Redesigning a minibinder for a DksA/TraR zinc finger protein

An arginine on a loop stands out in the otherwise largely helical binding site of this target, a zinc finger DksA/TraR C4-type domain-containing protein from Microbacteriaceae. The helices offer many glutamates and aspartates along with a few hydrophobic side chains. All structures and binding outcomes described here are computed, not measured.

Target sequence: MTPGTLTATERRRLRELLHKKRLATKEQQAALGDVMNDIRDARTDTQADDEHDPEGPTMSSEWSRITGLQGEAEGELLEIDRALNRLDDGSFGVCARCGNPIGVERLKARPTTELCISCARLAESG

Starting minibinder, 71 residues: SDAEEFERLANELERELREALAAAPGDDDRERRKIRSFLSLLQSFRRRATNPRSRRMRIRQIRALLSVFSR

The predicted pose of the binder on its target:
């Protein structure tokens, strides 16, 4: 299989989609950072420990969730950059595990995927 | 009022998140987990918006998140 299973127009549109997704993910990171700063600032601005201690475990849970979401965004940015590199070097659309084509419909839905549906299914077995 | 503003913004963010969840590809577990985490975070915001100070903080947080999902 060759990269030619995607038209030049399809490759251009997928590159645009990846850049759009990259921007959206960076904006998501910024918004999460604002939420974290706001939580930190609220604790700094108040003196009433008892008033905020009932929220302590919940706020810690929120902090953990926000940190996890930031980690997910970081991973997504790496995947996007890898996909853009694969567009640049001509290997985009080739399954990293088996070498078969990934397929245009799968790439439209998941432009950062490195696995065809068969290999992706094996990774999800259970 | 802040209570009315909180409810309006929280409902708007929830709507955007559920629309994003419905639009997520069926086998994209990472995207669905991410959106569900935002929904859980919003539910926590709802539980903790119980006085004027906490409502103002949660309104700021929801606005920051809406700027991402309403574009």
């Amino acid at each position: 299989m060759t990269p030619g299973t995607l038209t030049a127009t399809e490759r251009r549109r997928l590159r645009e989609l990846l850049h759009k997704k990259r921007l959206a993910t960076k904006e998501q990171q910024a918004a999460l950072g604002d939420v974290m700063n706001d939580i930190r600032d609220a604790r700094t601005d108040t003196q009433a420990d008892d008033e905020h201690d009932p929220e302590g475990p919940t706020m810690s849970s929120e902090w953990s969730r926000i940190t996890g979401l930031q980690g997910e965004a970081e991973g997504e940015l790496l995947e996007i950059d890898r996909a853009l590199n694969r567009l640049d070097d001509g290997s985009f659309g080739v399954c990293a595990r088996c070498g078969n084509p990934i397929g245009v419909e799968r790439l439209k839905a998941r432009p950062t995927t490195e696995l065809c549906i068969s290999c992706a299914r094996l990774a999800e077995s259970g | 009022s802040d209570a009315e503003e909180f409810e309006r913004l929280a409902n708007e963010l929830e709507r955007e998140l559920r629309e994003a969840l419905a639009a997520a590809p069926g086998d994209d577990d990472r995207e669905r987990r991410k959106i569900r985490s935002f929904l859980s975070l919003l539910q926590s915001f709802r539980r903790r918006a119980t006085n004027p100070r906490s409502r103002r903080m949660r309104i700021r947080q929801i606005r920051a998140l809406l700027s991402v999902f309403s574009r």

That loop arginine is target Arg110, and it pairs with binder Asp27 in the starting model. Binder helices 2 and 3 form the rest of the interface. Each candidate is built on the current lead, initially the starting design, and compared with it. All changes are to the binder.

Carrying Arg58Met, the binder is predicted to bind worse than the current lead. Arg58, on helix 3, forms salt bridges with target Glu55 and Glu62, whereas the uncharged methionine finds no lasting partner. Binder Arg48 now pairs with target Glu62, and binder Arg53 with target Asp45, but these apparently do not make up for the missing charge. Arg58 stays.

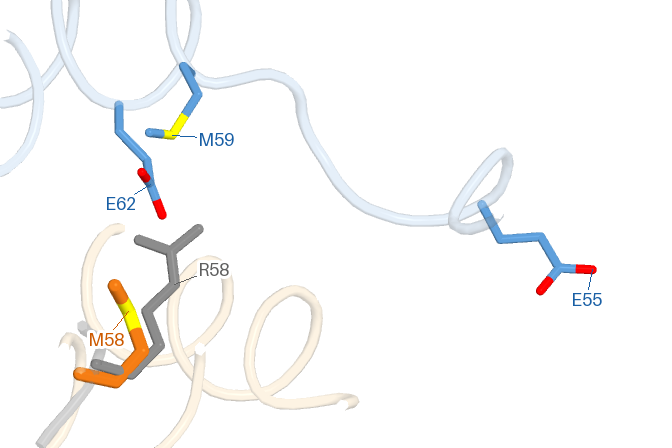
Arg58Met, with the old side chain in gray, the new one in orange, and target Glu55, Met59 and Glu62 in blue. Each close-up shows one of several predicted models, with close polar atoms joined by dashes; the text goes by what most predictions agree on, which may be fewer bonds.

The predicted effect of Ser37Gly on binding is positive. Ser37, on helix 2, rests against target Arg65 and Leu69, while glycine only grazes Leu69. Binder Arg30 gains packing with target Gly75 and Glu76, and binder Arg33 with target Glu72, although binder Lys34 and Ser40 give up some contacts. Removing the side chain may let the start of helix 2 settle closer to this acidic stretch. This candidate becomes the current lead.

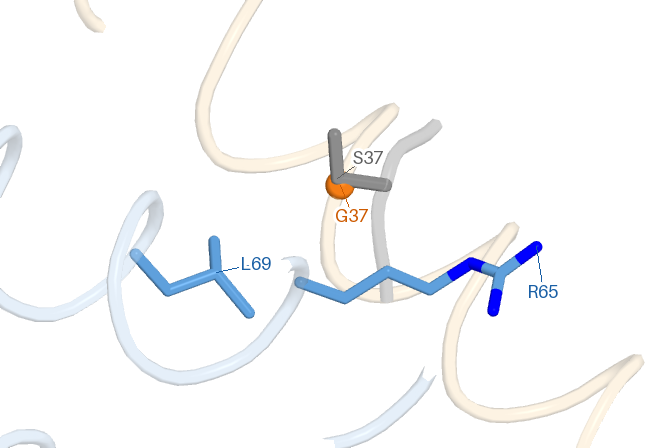
Ser37Gly beside target Arg65 and Leu69.

Arg48Ala is expected to make the binder neither tighter nor looser than the current lead. Arg48, on helix 2, lies against target Thr58, and the short alanine only brushes target Glu55, Thr58 and Glu62. New packing of binder Ser40 with target Arg65, and of binder Met57 with target Ala42, may offset whatever is lost. The change is not kept.

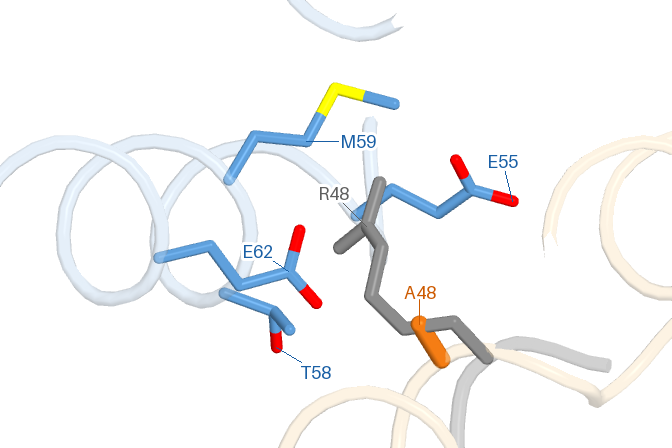
Arg48Ala with target Glu55, Thr58, Met59 and Glu62.

The computed binding call for Arg30Lys + Val68Ile is a loss. On helix 2, Arg30 pairs with target Glu72 and Glu79 and lies along Gly75 and Glu76; lysine retains only the Glu79 salt bridge. On helix 3, isoleucine keeps valine's contact with target Gln28 but trades Glu27 for Ala31. The binder loop also loses contacts with target Arg106, Ala109 and Arg110. Lysine's compact amine may span the acidic patch less well than arginine's guanidinium, though either change could be responsible. Both are dropped.

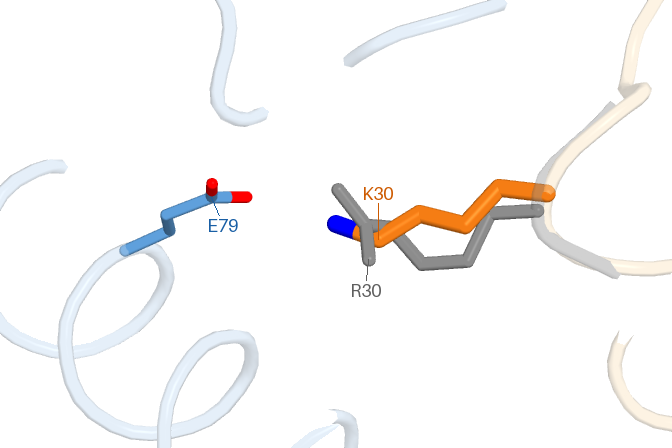
Arg30Lys near target Glu79, with the old binder laid onto the new pose.

With Ser40Glu, the binder is modelled to bind much like the current lead. Ser40, on helix 2, hydrogen bonds to target Arg65. Glutamate leans against the same arginine without forming the salt bridge that their opposite charges might suggest, so one modest contact seems to replace another. Ser40 stays.

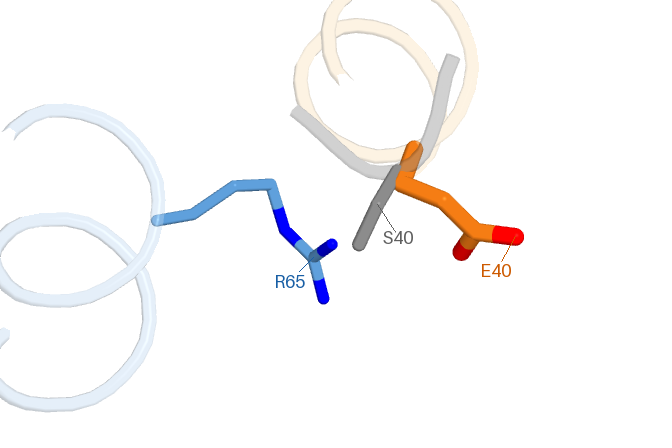
Ser40Glu next to target Arg65.

The computed effect of Arg47Trp on binding is strongly negative. Arg47, on helix 2, sits close to the like charge of target Arg65. With tryptophan there, the binder adopts a different pose, in which the new ring only skims target Lys21. The local contacts do not explain the move, but they show that removing an apparent repulsion need not help. The change is discarded.

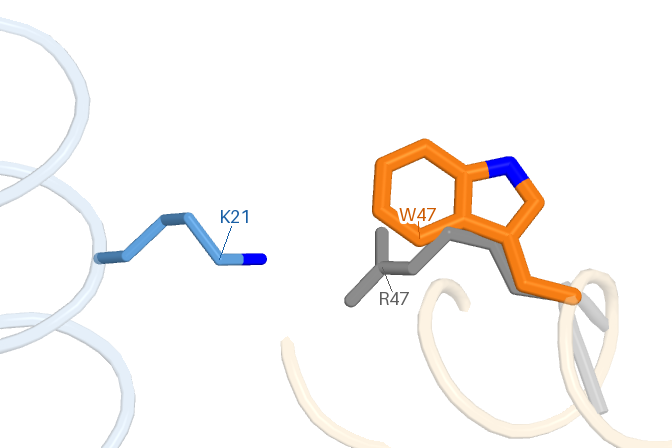
Arg47Trp near target Lys21, with the old binder laid onto the new pose.

Phe38Tyr + Ala64Lys is predicted to give a tighter binder than the current lead. On helix 2, tyrosine covers target Leu32 and Leu69 just as phenylalanine does. On helix 3, Ala64 hardly reaches target Ala31, whereas lysine lies along Ala31 and Asp34 and forms a salt bridge with the latter. Binder Met57 also picks up target Ala42. The new charge pair is a plausible contributor, but neither change is tested alone. Both enter the current lead.

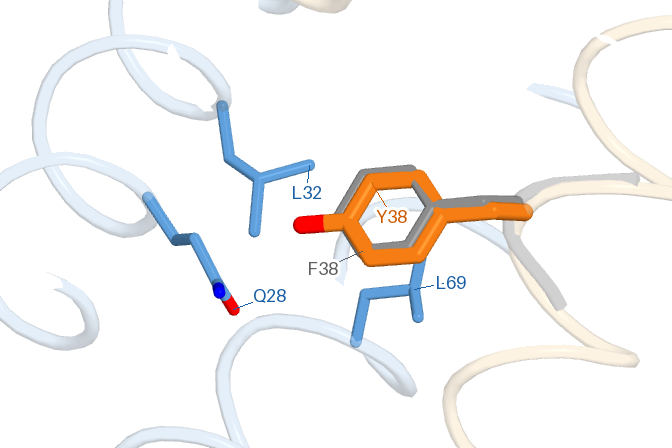
Phe38Tyr among target Gln28, Leu32 and Leu69.

For Arg53Ala, the predicted binding call is no change. Arg53, on helix 3, makes only glancing contact with target Asp45 and Thr46, and alanine has no persistent contact at all. An arginine that is near an acid without pairing with it probably contributes little. The current lead keeps Arg53.

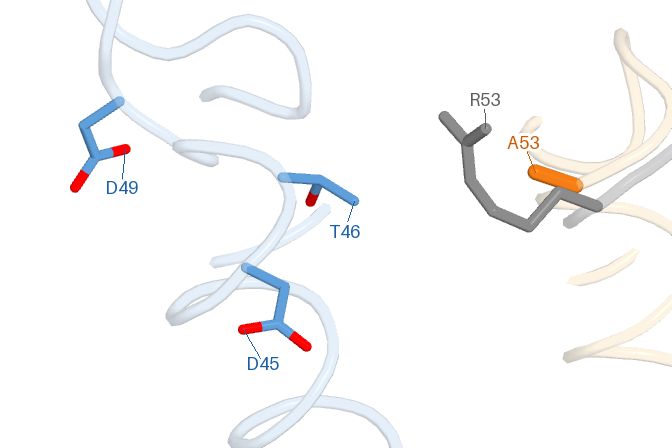
Arg53Ala with target Asp45, Thr46 and Asp49.

Carrying Val68Tyr, the binder is expected to bind less well than the current lead. Val68, near the end of helix 3, fits against target Glu27 and Gln28. Tyrosine meets target Ala24 and Gln28 instead, and farther back along the helix binder Met57 loses its packing with target Asp38. The large ring may disturb how helix 3 is seated. Valine is retained.

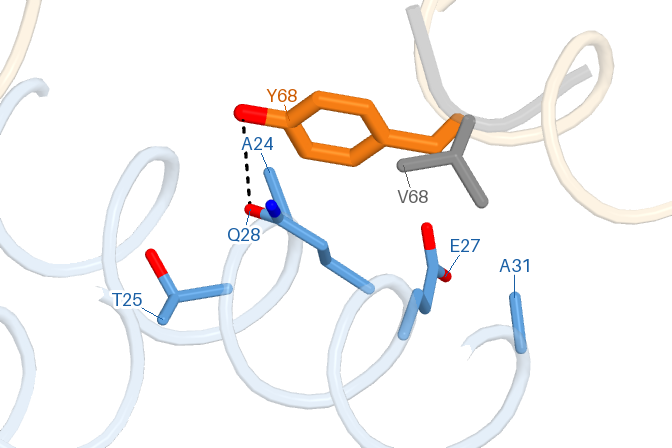
Val68Tyr with target Ala24, Thr25, Glu27, Gln28 and Ala31.

The modelled effect of Asp28Ala on binding is neutral. Asp28, in the loop before helix 2, sits against target Arg110 and forms a salt bridge with it, while alanine scarcely reaches it. Binder Arg30 also loses its hydrogen bond to the backbone of target Glu72. The salt bridge may be dispensable because neighboring binder Asp27 also engages Arg110. The change is not carried forward.

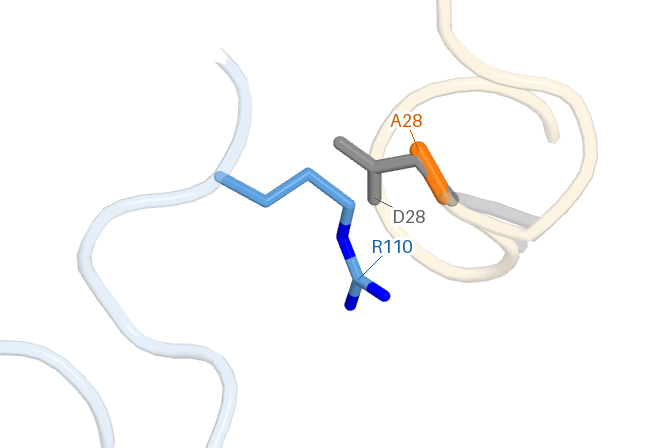
Asp28Ala beside target Arg110.

Leu41Trp + Arg60Asn is predicted to make a far looser binder than the current lead. Leu41, on helix 2, nestles against target Arg65 and Ile66. Tryptophan extends this to target Leu32, Val35, Glu62 and Leu69 and hydrogen bonds to Glu62, but binder Ser44 loses its own hold on that glutamate, and binder Arg30 its bond to the target Glu72 backbone. On helix 3, asparagine gives up Arg60's salt bridge with target Asp38 and gains nothing. Crowding by the ring, the lost charge pair, or both could be to blame. Neither change is kept.

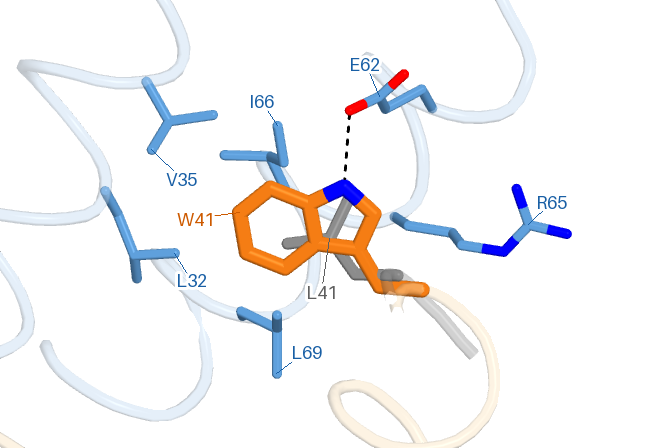
Leu41Trp among target Leu32, Val35, Glu62, Arg65, Ile66 and Leu69.

The computed call for Arg71Gln is no change in binding. Arg71, the binder's last residue, touches target Glu27 and forms a salt bridge with it, whereas glutamine makes no stable contact. Chain ends tend to be mobile and exposed to water, which may be why this pair counts for little. Arg71 remains.

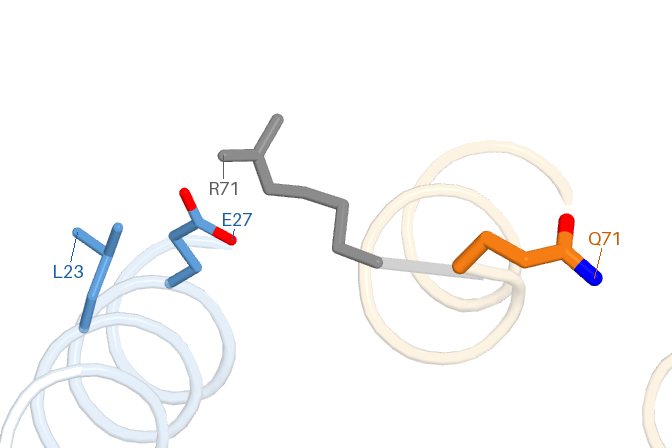
Arg71Gln near target Leu23 and Glu27.

With Arg30Asn + Arg53Tyr, the binder is modelled to bind worse than the current lead. The short, neutral asparagine loses all of Arg30's contacts with target Glu72, Gly75, Glu76 and Glu79 and merely brushes Arg110. Binder Arg33 also stops packing with target Glu72. Position 53 stays marginal, with tyrosine skimming target Ala42 and Asp45. The lost Arg30 network looks the likelier cause, although this candidate does not isolate it. Both changes are dropped.

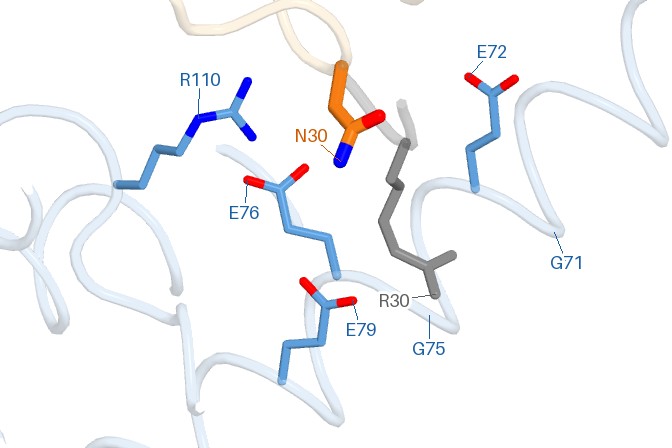
Arg30Asn with target Gly71, Glu72, Gly75, Glu76, Glu79 and Arg110.

The expected effect of Asp28Glu + Arg48Ala on binding is negative. Glutamate in the binder loop still touches target Arg110 but lacks aspartate's salt bridge. Arg48 forms a salt bridge with target Glu62 in the current lead, and alanine leaves only faint contacts there. Alanine was tolerated at each position separately, so the losses may add up, glutamate may fit poorly, or Arg48 may matter more than in the earlier lead. The current lead is unchanged.

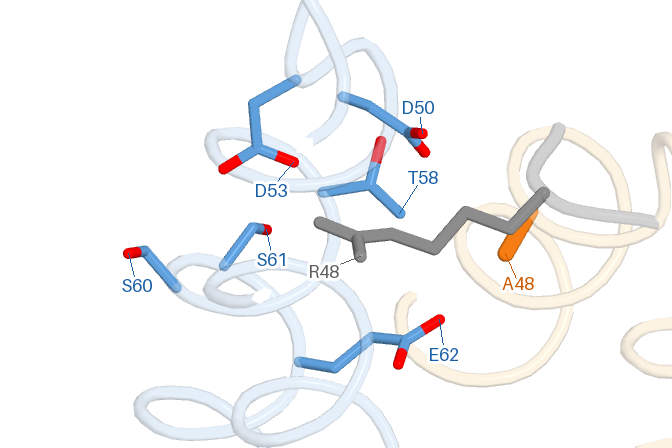
Arg48Ala with target Asp50, Asp53, Thr58, Ser60, Ser61 and Glu62.

Arg48Gly is predicted to leave the binder neither tighter nor looser. The salt bridge and packing with target Glu62 disappear, and glycine only grazes target Glu55 and Thr58. Binder Ser54 gains a hydrogen bond to target Glu55, which may compensate. The Arg48 side chain thus appears dispensable in this lead too, so its lost salt bridge is a weak explanation for the previous result. The change is not adopted.

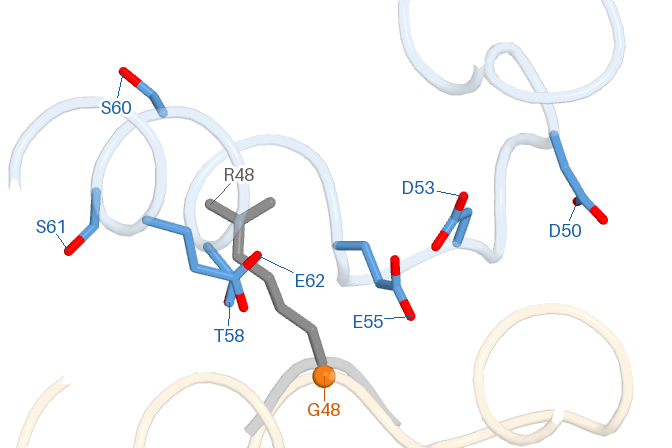
Arg48Gly with nearby target residues, including Glu55, Thr58 and Glu62.

The predicted binding call for Phe69Leu is a gain. Phe69, at the end of helix 3, has no consistent contact with the target, whereas leucine tucks against target Gln28. Binder Gln61 meanwhile loses its packing with target Asp38. The smaller, branched side chain may fit against the glutamine in a way the flat ring cannot. The change is kept.

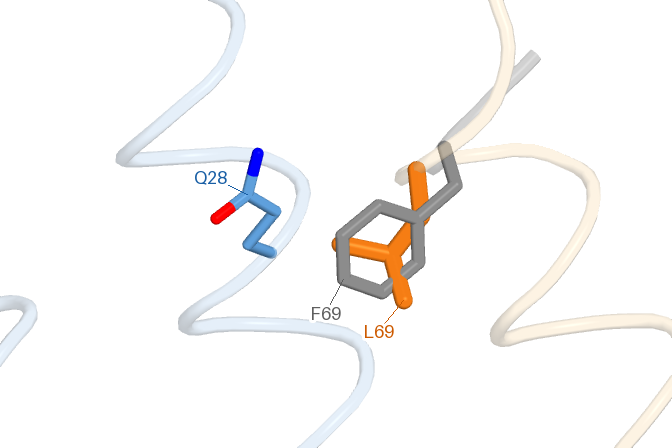
Phe69Leu beside target Gln28.

The best design overall carries Ser37Gly + Phe38Tyr + Ala64Lys + Phe69Leu. It is predicted to bind far better than the starting design, and its interface is modelled with confidence.

Final sequence: SDAEEFERLANELERELREALAAAPGDDDRERRKIRGYLSLLQSFRRRATNPRSRRMRIRQIRKLLSVLSR

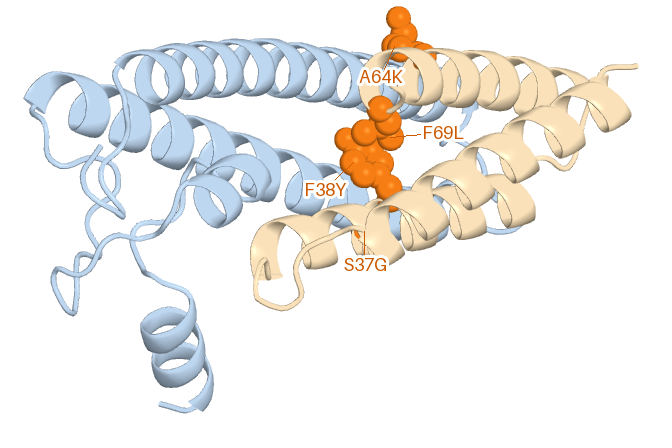
The whole final complex, with the target in pale blue, the binder in pale orange, and the side chains that differ from the start as orange spheres.

Against this target, the predictions favor positive side chains that pair directly with the acids on its helices. Binder Arg58 meets target Glu62 and has the clearest support, since replacing it alone weakens predicted binding. Binder Arg30 spans target Glu72, Glu76 and Glu79, Arg60 meets target Asp38, and Lys64 meets target Asp34, though these are tested only in paired changes. In the binder loop the charges reverse, with Asp27 facing target Arg106 and Arg110.

For packing, the predictions mostly favor modest size: glycine at binder position 37, leucine at 41 against target Arg65 and Ile66, and valine at 68 and leucine at 69 around target Gln28. An aromatic ring at 38 covers target Leu32 and Leu69. Binder positions 28, 40, 48, 53 and 71 tolerate the single changes tried. The predictions argue against tyrosine at 68 and tryptophan at 47 and, less directly, against tryptophan at 41 or giving up the arginines at 30 and 60.